# A helical minibinder on a Deinococcus aminopeptidase

The surface that the binder covered on this Deinococcus aminopeptidase was built from strands and adjoining loops. The strands presented several acidic side chains, while the loops supplied leucines, phenylalanines, prolines, further acids and an arginine. The 63-residue binder laid its second and third helices across this mixed surface.

Target sequence: MSKVLASTQLPDGTTLSFDAGFDPPLNIHFLDVYREGQEDPVFESLFHHPGGRFAYSIADLTADVTRLAGRPLPELTAAIIALGPVPNEVRDLGRL

Starting binder sequence: GFAELYRRVEALRRSSSRRPRRVAEKFAEVARDIVRRFAGTEDDEEIFEILQSIFERFASRLQ

Here is the predicted structure of the unmutated complex.
């Protein structure tokens, strides 16, 4: 499983961290989002996607990123789309 | 296989720390739905690969 890491700062000064990618065995995208200072994620596509845990597309991911960050993060979605067939790749984009 | 995956999940469930126990609980919920959804259409090797992939994703949170 390959994934992309990124973060962004919200207007209130807190940082969100994004851990996202594609799961080939399930053939779905995934998104976990963390707020700084919290142990548990504030969003998990496997638990929080209203369309069901096994139906998470790149479009769903893009919409949730935009909603949670308060703006689009096109560098993140472009990197997820660009993930190749190389297993276990981690791309850290840093702060966007 | 399945026996080794079960042992890894049980080790997390018996941890003295809350984070590993929570990871095991979340994995168990997803695993039940994976088996329910894919039993009858996928063979055991395919179901194991899916379960392994999901387990490793949850386990990576502990690193």
């Amino acid at each position: 499983m390959s994934k992309v890491l990124a973060s962004t700062q919200l207007p209130d000064g807190t940082t969100l961290s994004f851990d996202a990618g594609f799961d080939p065995p399930l053939n779905i995208h995934f998104l976990d989002v963390y707020r700084e200072g919290q142990e548990d994620p504030v969003f998990e596509s496997l638990f929080h996607h209203p369309g069901g845990r096994f139906a998470y597309s790149i479009a769903d991911l893009t919409a949730d990123v935009t909603r949670l960050a308060g703006r689009p993060l096109p560098e993140l979605t472009a990197a997820i789309i660009a993930l190749g067939p190389v297993p276990n790749e981690v791309r850290d984009l840093g702060r966007l | 296989g399945f026996a080794e995956l079960y042992r890894r999940v049980e080790a997390l469930r018996r941890s003295s720390s809350r984070r590993p126990r929570r990871v095991a609980e979340k994995f168990a919920e997803v695993a039940r739905d994976i088996v329910r959804r894919f039993a009858g259409t996928e063979d055991d090797e395919e179901i194991f690969e899916i379960l392994q992939s999901i387990f490793e994703r949850f386990a990576s949170r502990l690193q």

All structures and outcomes here came from computational prediction, not measurement, and real binding may differ. At each step, one or more swaps were made in the incumbent, the best design so far. Swaps always refer to binder residues.

## 1. R19->L

The predicted binding outlook for R19->L was strongly negative. On binder helix 2, R19 had rested against target E39 and formed a salt bridge with it. Leucine cannot pair with a carboxylate, which may explain why the variant could not be placed reliably on the target. The starting design remained the incumbent.

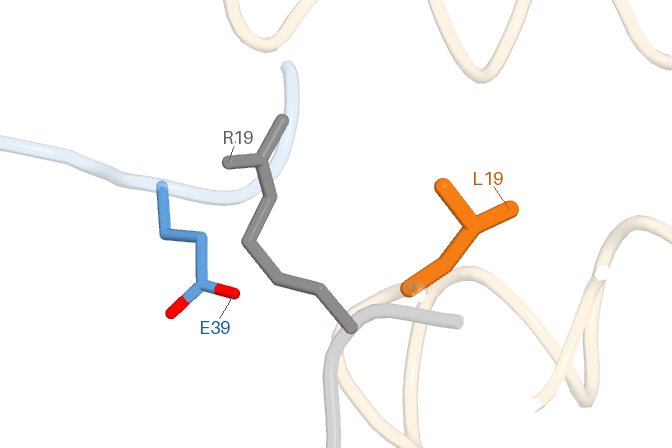
R19->L is overlaid on the earlier pose, with the old side chain in gray, the new one in orange and target E39 in blue. Here and below, any dashes link polar atoms that lie close in one sampled model; only those that persist from model to model count as bonds in the text.

## 2. D33->E

Should the binder carry D33->E, its affinity was expected to fall. Binder D33, also on helix 2, had paired with target R53 and touched target F54. Glutamate keeps the charge but adds a methylene, so reach may have mattered, although the variant's placement was too uncertain to show this.

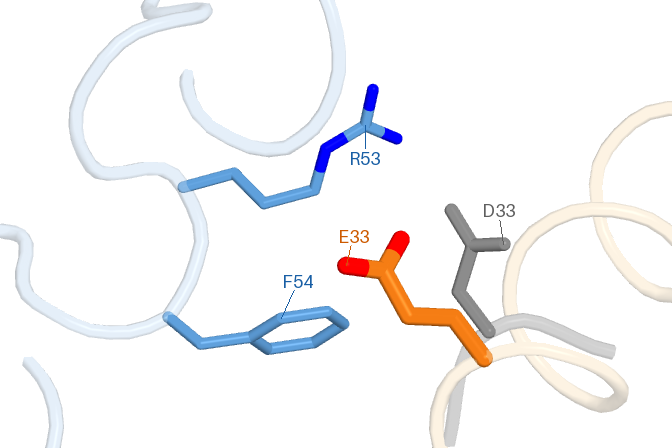
D33->E is shown beside target R53 and F54.

## 3. R19->Q, R37->D and R61->Y

The variant with R19->Q, R37->D and R61->Y underperformed the incumbent in predicted binding. Binder R19 had paired with target E39, binder R37 had lain against target F54, and binder R61, on helix 3, had bridged target D32 and E44. No dependable complex emerged. Removing positive charge opposite acids was a plausible cause, but no swap could be singled out.

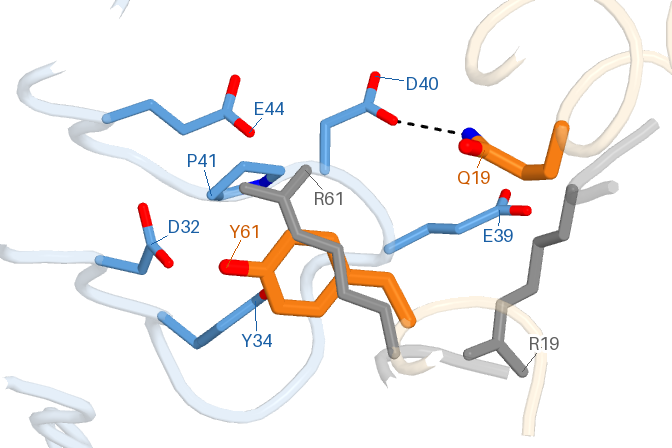
R61->Y and R19->Q are shown with target residues including D32, E39 and E44.

## 4. R19->L, R22->K and R37->E

For R19->L, R22->K and R37->E together, the computed outlook was much poorer. Binder R22 on helix 2 had formed a salt bridge with target D40, which lysine could in principle preserve. The other swaps removed the arginines facing target E39 and F54, and the binding mode became uncertain. Since R19->L had been very costly alone, the step said little about its companions.

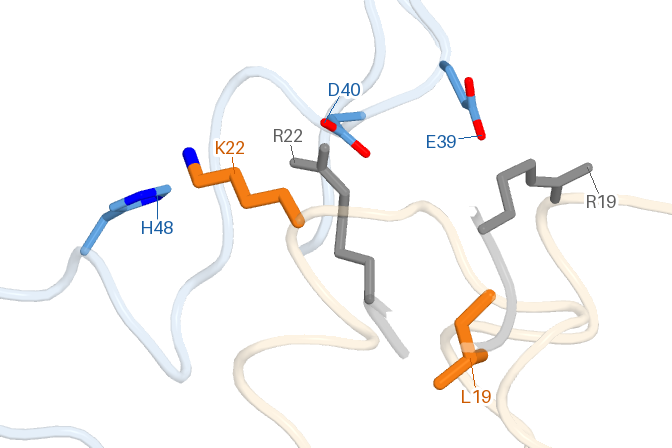
R22->K and R19->L are overlaid on the earlier pose near target E39, D40 and H48.

## 5. R19->L, E49->A and R61->P

With R19->L, E49->A and R61->P, affinity was predicted to fall steeply. Binder E49 had only grazed target P25, but the two arginines had engaged target E39, D32 and E44. Proline also lacks the backbone amide hydrogen that a helix uses. Lost charge pairs or a frayed helix end could have contributed, though no trustworthy arrangement was available to tell.

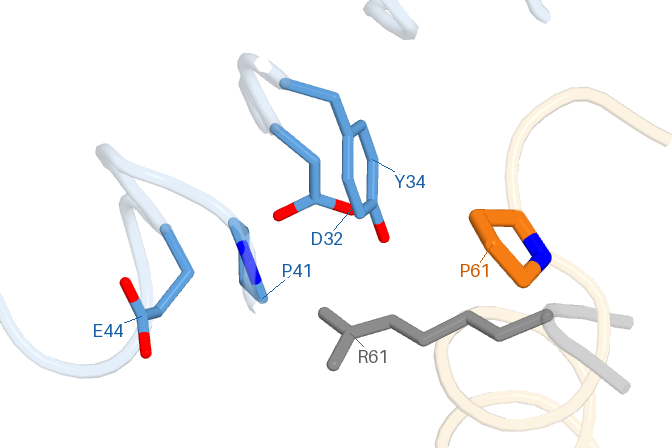
R61->P is shown with target D32, Y34, P41 and E44.

## 6. R57->V

The R57->V variant fell far behind the incumbent in modelled binding. From helix 3, binder R57 had stretched along target M1, F30 and L46 and paired with target D32. Short, branched valine offers neither that reach nor that charge, a likely reason why the binder's position became unclear.

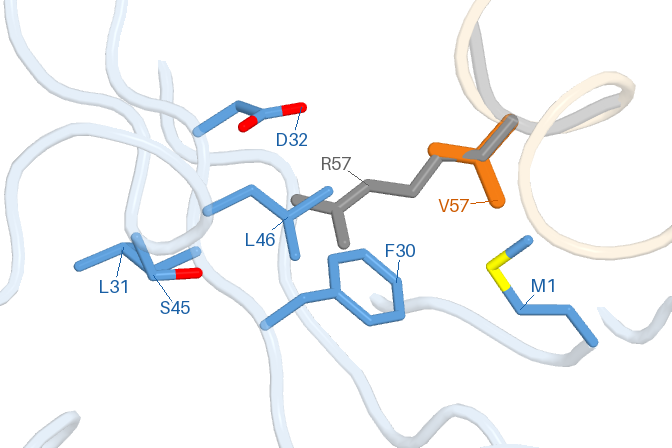
R57->V is overlaid on the earlier pose among target residues including M1, F30, D32 and L46.

## 7. R19->F, D33->L and I50->L

The predicted outlook for R19->F, D33->L and I50->L was strongly unfavorable. The first two swaps removed the charged partners of target E39 and R53. The third reshaped a helix 3 side chain that had touched target P25 and L26. With three changes and no reliable complex, I50->L could not be judged separately.

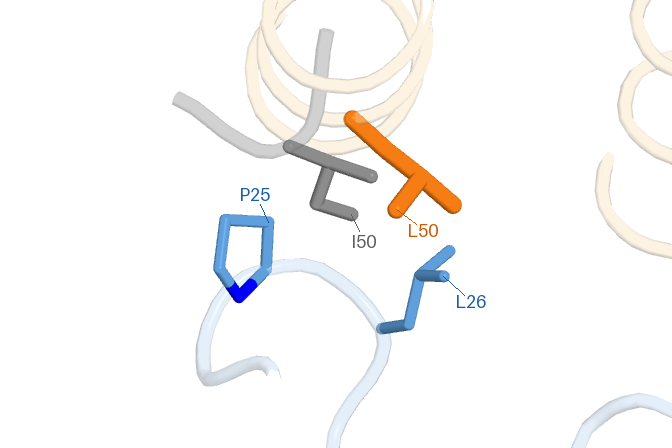
I50->L is shown beside target P25 and L26.

## 8. R19->Y

Should the binder carry R19->Y, its affinity was expected to drop sharply. Tyrosine can donate a hydrogen bond but cannot reproduce the salt bridge to target E39, and the variant found no convincing placement. Together with step 1, this suggested that neither aliphatic nor aromatic bulk could stand in for arginine here.

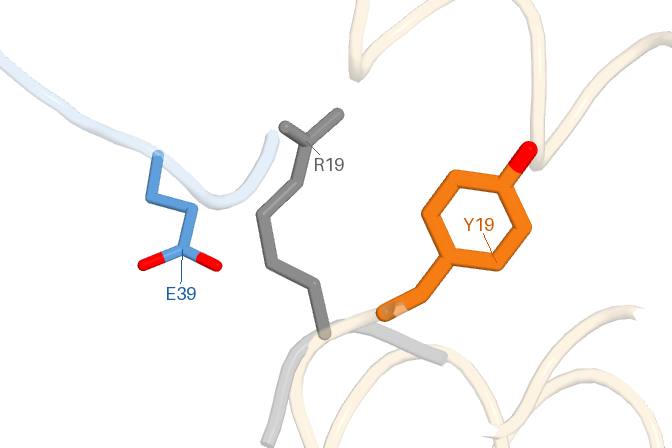
R19->Y is overlaid on the earlier pose beside target E39.

## 9. I50->M

The I50->M variant far outperformed the incumbent in predicted binding. Methionine met the same target residues as isoleucine, P25 and L26, but contacts appeared around it: binder I34 reached target L26, binder F38 reached target F54, and binder E49 settled against target P25. The flexible, unbranched chain may have let both helices sit more snugly on these nonpolar loop residues. This design became the incumbent, and M50 was carried forward.

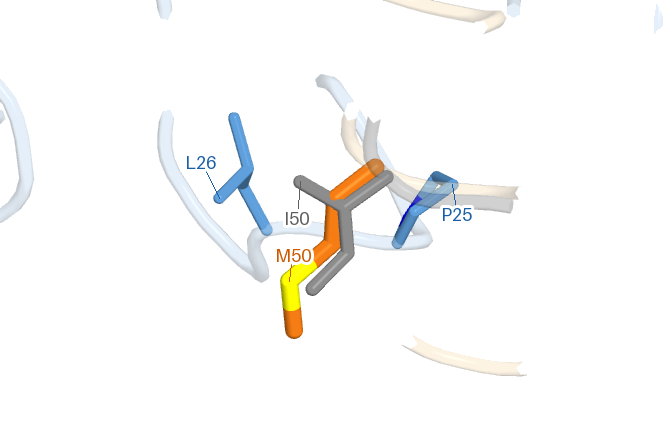
I50->M is shown beside target P25 and L26.

## 10. R19->L, E29->I and F58->L

The computed outlook for R19->L, E29->I and F58->L was negative. Binder L19 made no lasting contact with the target. On helix 2, binder I29 still touched target F47 but lost the glutamate's salt bridge to target R53. On helix 3, binder L58 no longer reached target L46 and F47 as the larger ring had. Any of these losses could have mattered.

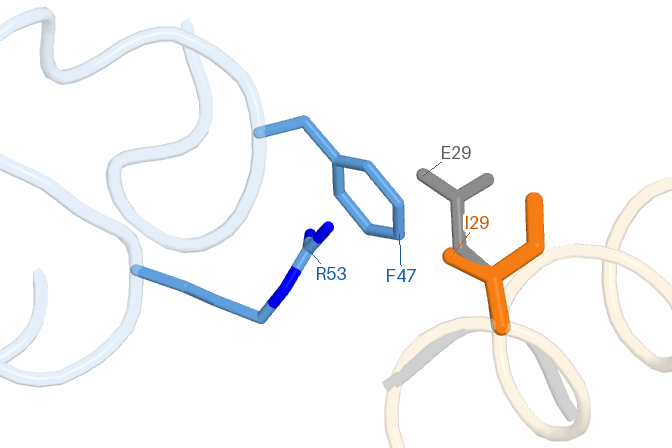
E29->I is shown with target F47 and R53.

## 11. F48->L

With F48->L, affinity was predicted to hold about steady. Neither side chain at this helix 3 position consistently touched the target, which probably explained the tolerance. Binder R57 lost its contact with target L46 at no evident cost. The swap was not kept.

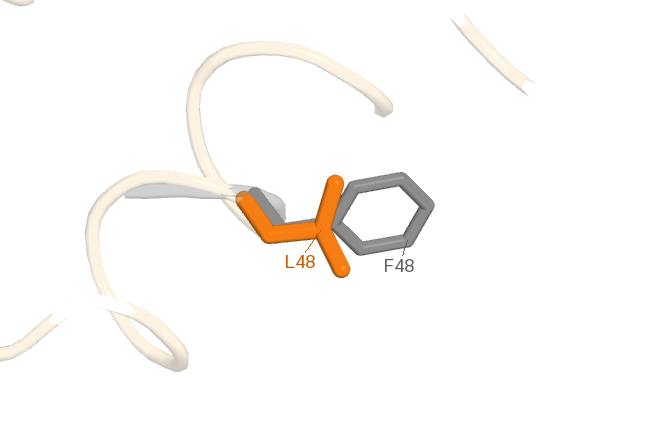
F48->L is shown with no target residue near enough to draw.

## 12. R57->E

The R57->E variant trailed the incumbent by a wide margin in modelled binding. In this incumbent, binder R57 had lain along target M1, F30 and L46. Glutamate shortened the chain and would have brought negative charge near target D19 and D32. Repulsion and lost packing were reasonable explanations, although the variant's position was unresolved.

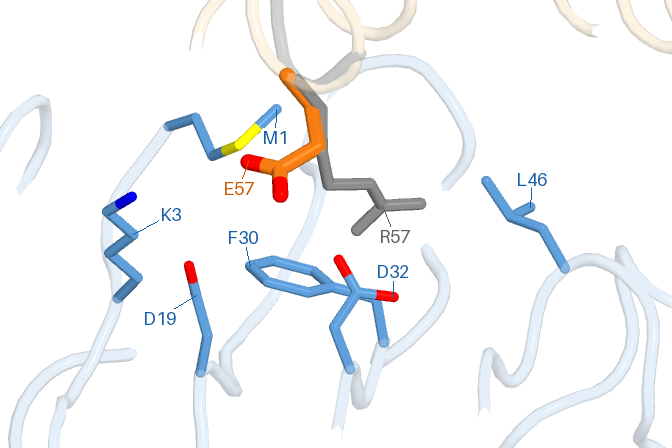
R57->E is overlaid on the earlier pose near target M1, K3, D19, F30, D32 and L46.

## 13. I34->P, F38->I and R57->K

For I34->P, F38->I and R57->K, the predicted outlook was much worse. Binder I34 and F38 on helix 2 had each touched target L26 and F54. Proline lost both contacts and may have distorted the helix, while isoleucine kept only target F54. Binder K57 retained the arginine's packing and paired with target D32.

Elsewhere, binder E29, E49 and I54 lost their links to target R53, P25 and L46, respectively. The pattern suggested a disturbed hydrophobic patch without isolating a cause.

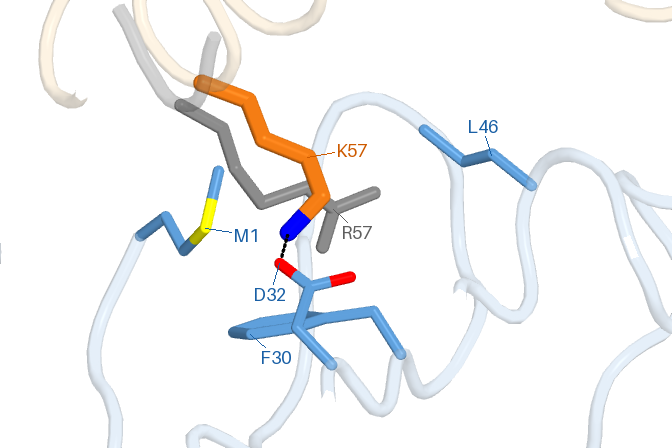
R57->K is shown with target M1, F30, D32 and L46.

## 14. R61->Y

Should the binder carry R61->Y alone, its affinity was expected to fall greatly. Binder R61 had formed salt bridges with target D32 and E44. Tyrosine instead hydrogen-bonded to target D32 and leaned against it and target Y34, while binder E49 and I54 slipped from target P25 and L46. A neutral hydroxyl and ring apparently could not replace a cation shared between acids.

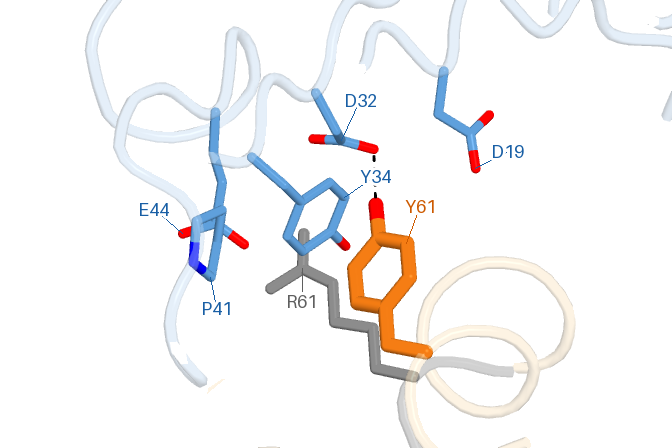
R61->Y is shown with target residues including D32, Y34 and E44.

## 15. R37->I

The R37->I variant roughly paralleled the incumbent in predicted binding. Isoleucine lay against target F54 as arginine had, suggesting that this helix 2 contact did not depend on positive charge. The incumbent kept R37.

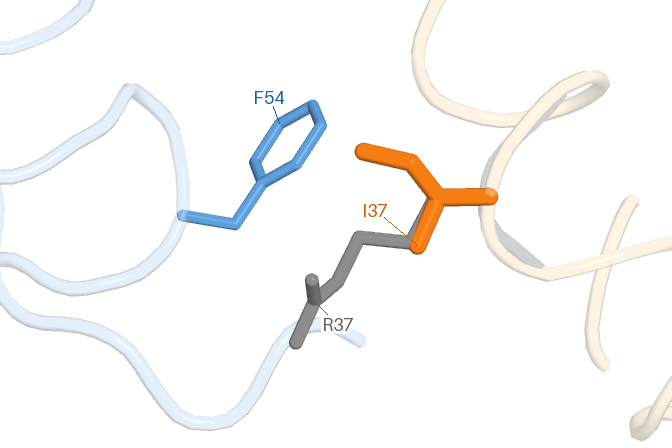
R37->I is shown beside target F54.

## 16. Y6->R, G40->A and E42->R

The computed outlook for Y6->R, G40->A and E42->R was positive. Binder position 6 lay in helix 1, and positions 40 and 42 in a loop. None had made a persistent target contact, and afterward only R42 brushed target P25. Farther away, binder R57 left target L46 and gained a salt bridge to target D19 and a hydrogen bond to its backbone.

Added positive charge may have suited the acidic target, or the loop may have shifted, but the direct contacts did not explain the gain. All three swaps passed into the new incumbent.

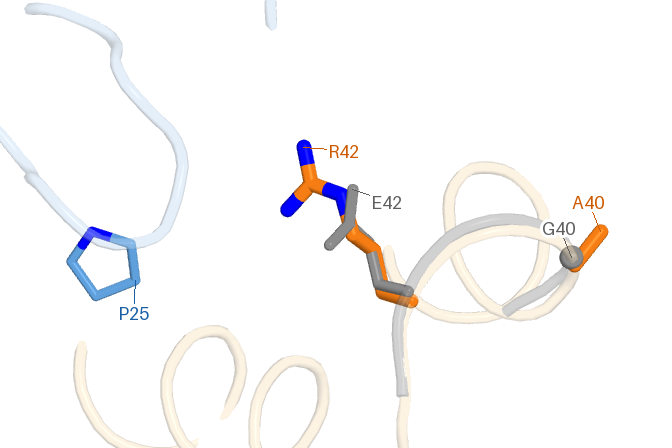
E42->R and G40->A are shown with target P25.

## 17. D33->N, R37->V and F58->M

With D33->N, R37->V and F58->M, affinity was predicted to decline sharply. Binder N33 and V37 both touched target F54, but the neutral amide lost the salt bridge to target R53, which also parted from binder E29 and V30. Binder M58 kept target F47 and lost target L46. Binder R57 gave up its hydrogen bond to target D19, although binder R22 gained packing against target D40. The unravelling around target R53 was a plausible contributor.

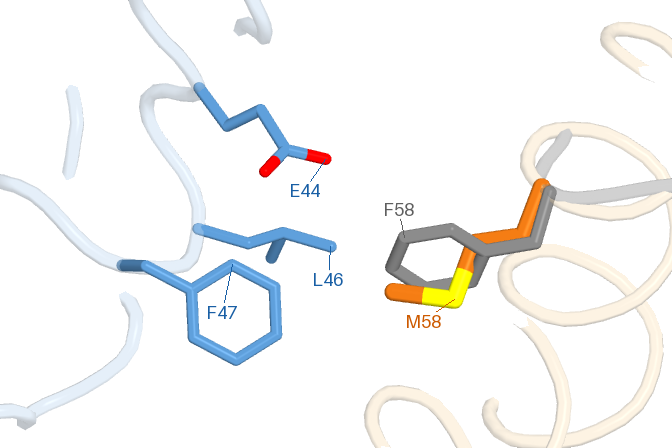
F58->M is shown with target E44, L46 and F47.

## 18. I34->K, M50->S and R61->A

The variant with I34->K, M50->S and R61->A greatly underperformed the incumbent in modelled binding. Binder K34 traded nonpolar contact with target L26 and F54 for a hydrogen bond to the backbone of target R53. Binder S50 still touched target L26, but target P25 lost contact with binder positions 49, 50 and 53. Binder A61 merely skimmed target Y34, without the arginine's hydrogen bond to it or the bridges to target D32 and E44. Packing and charge pairing were eroded together, so their costs could not be separated.

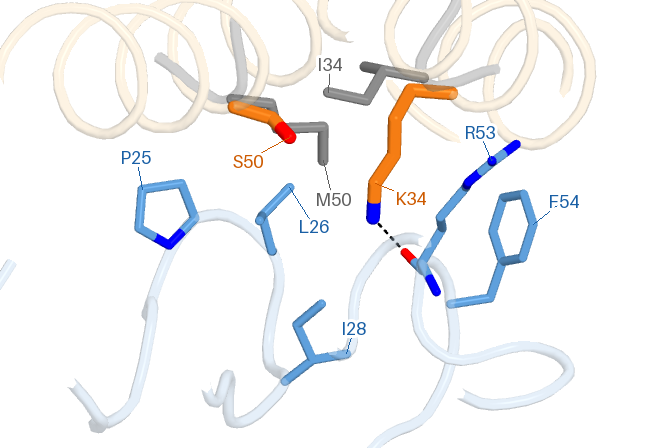
I34->K and M50->S are shown with target P25, L26, I28, R53 and F54.

## The resulting design and the target's preferences

The best design was the incumbent from step 16, carrying Y6->R, G40->A, E42->R and I50->M. Its predicted binding was far better than that of the start, and its interface was modelled with confidence.

Final binder sequence: GFAELRRRVEALRRSSSRRPRRVAEKFAEVARDIVRRFAATRDDEEIFEMLQSIFERFASRLQ

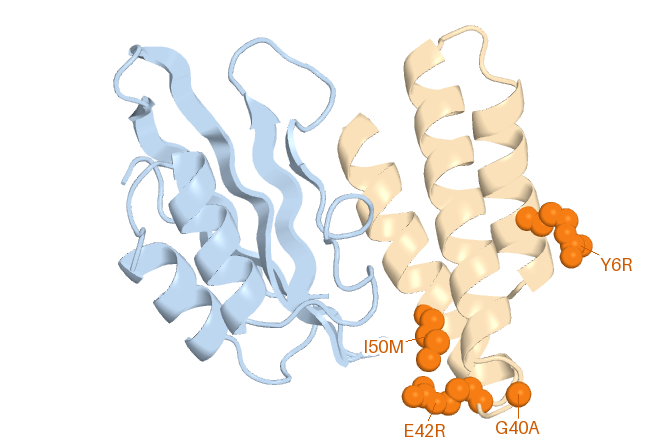
The final complex is shown with the target in pale blue, the binder in pale orange and the side chains changed from the start as orange spheres.

The predictions favored a nonpolar center, with binder V30, I34, F38, M50, I54 and F58 covering target P25, L26, L46, F47 and F54. Methionine at binder position 50 gave the only gain traced to a single swap. The swaps at positions 6, 40 and 42 helped as a group.

Around that center, the predictions favored complementary charges. Binder R57 and R61 supplied long cations for the acidic patch of target D19, D32 and E44. Arginine was also preferred at binder position 19, beside target E39, although only their packing persisted in the final model. Binder E29 and D33 held target R53, with aspartate preferred over glutamate at position 33. Binder R22, K26 and S53 made polar contacts with target D40, E44 and D23, respectively, but were never tested alone.

Binder positions 37 and 48 each tolerated a hydrophobic replacement. The predictions argued against neutral residues at binder positions 19 and 61 and against valine or glutamate at 57. Less directly, they disfavored combinations that stripped target R53 of its partners or put proline or polar side chains into the nonpolar center.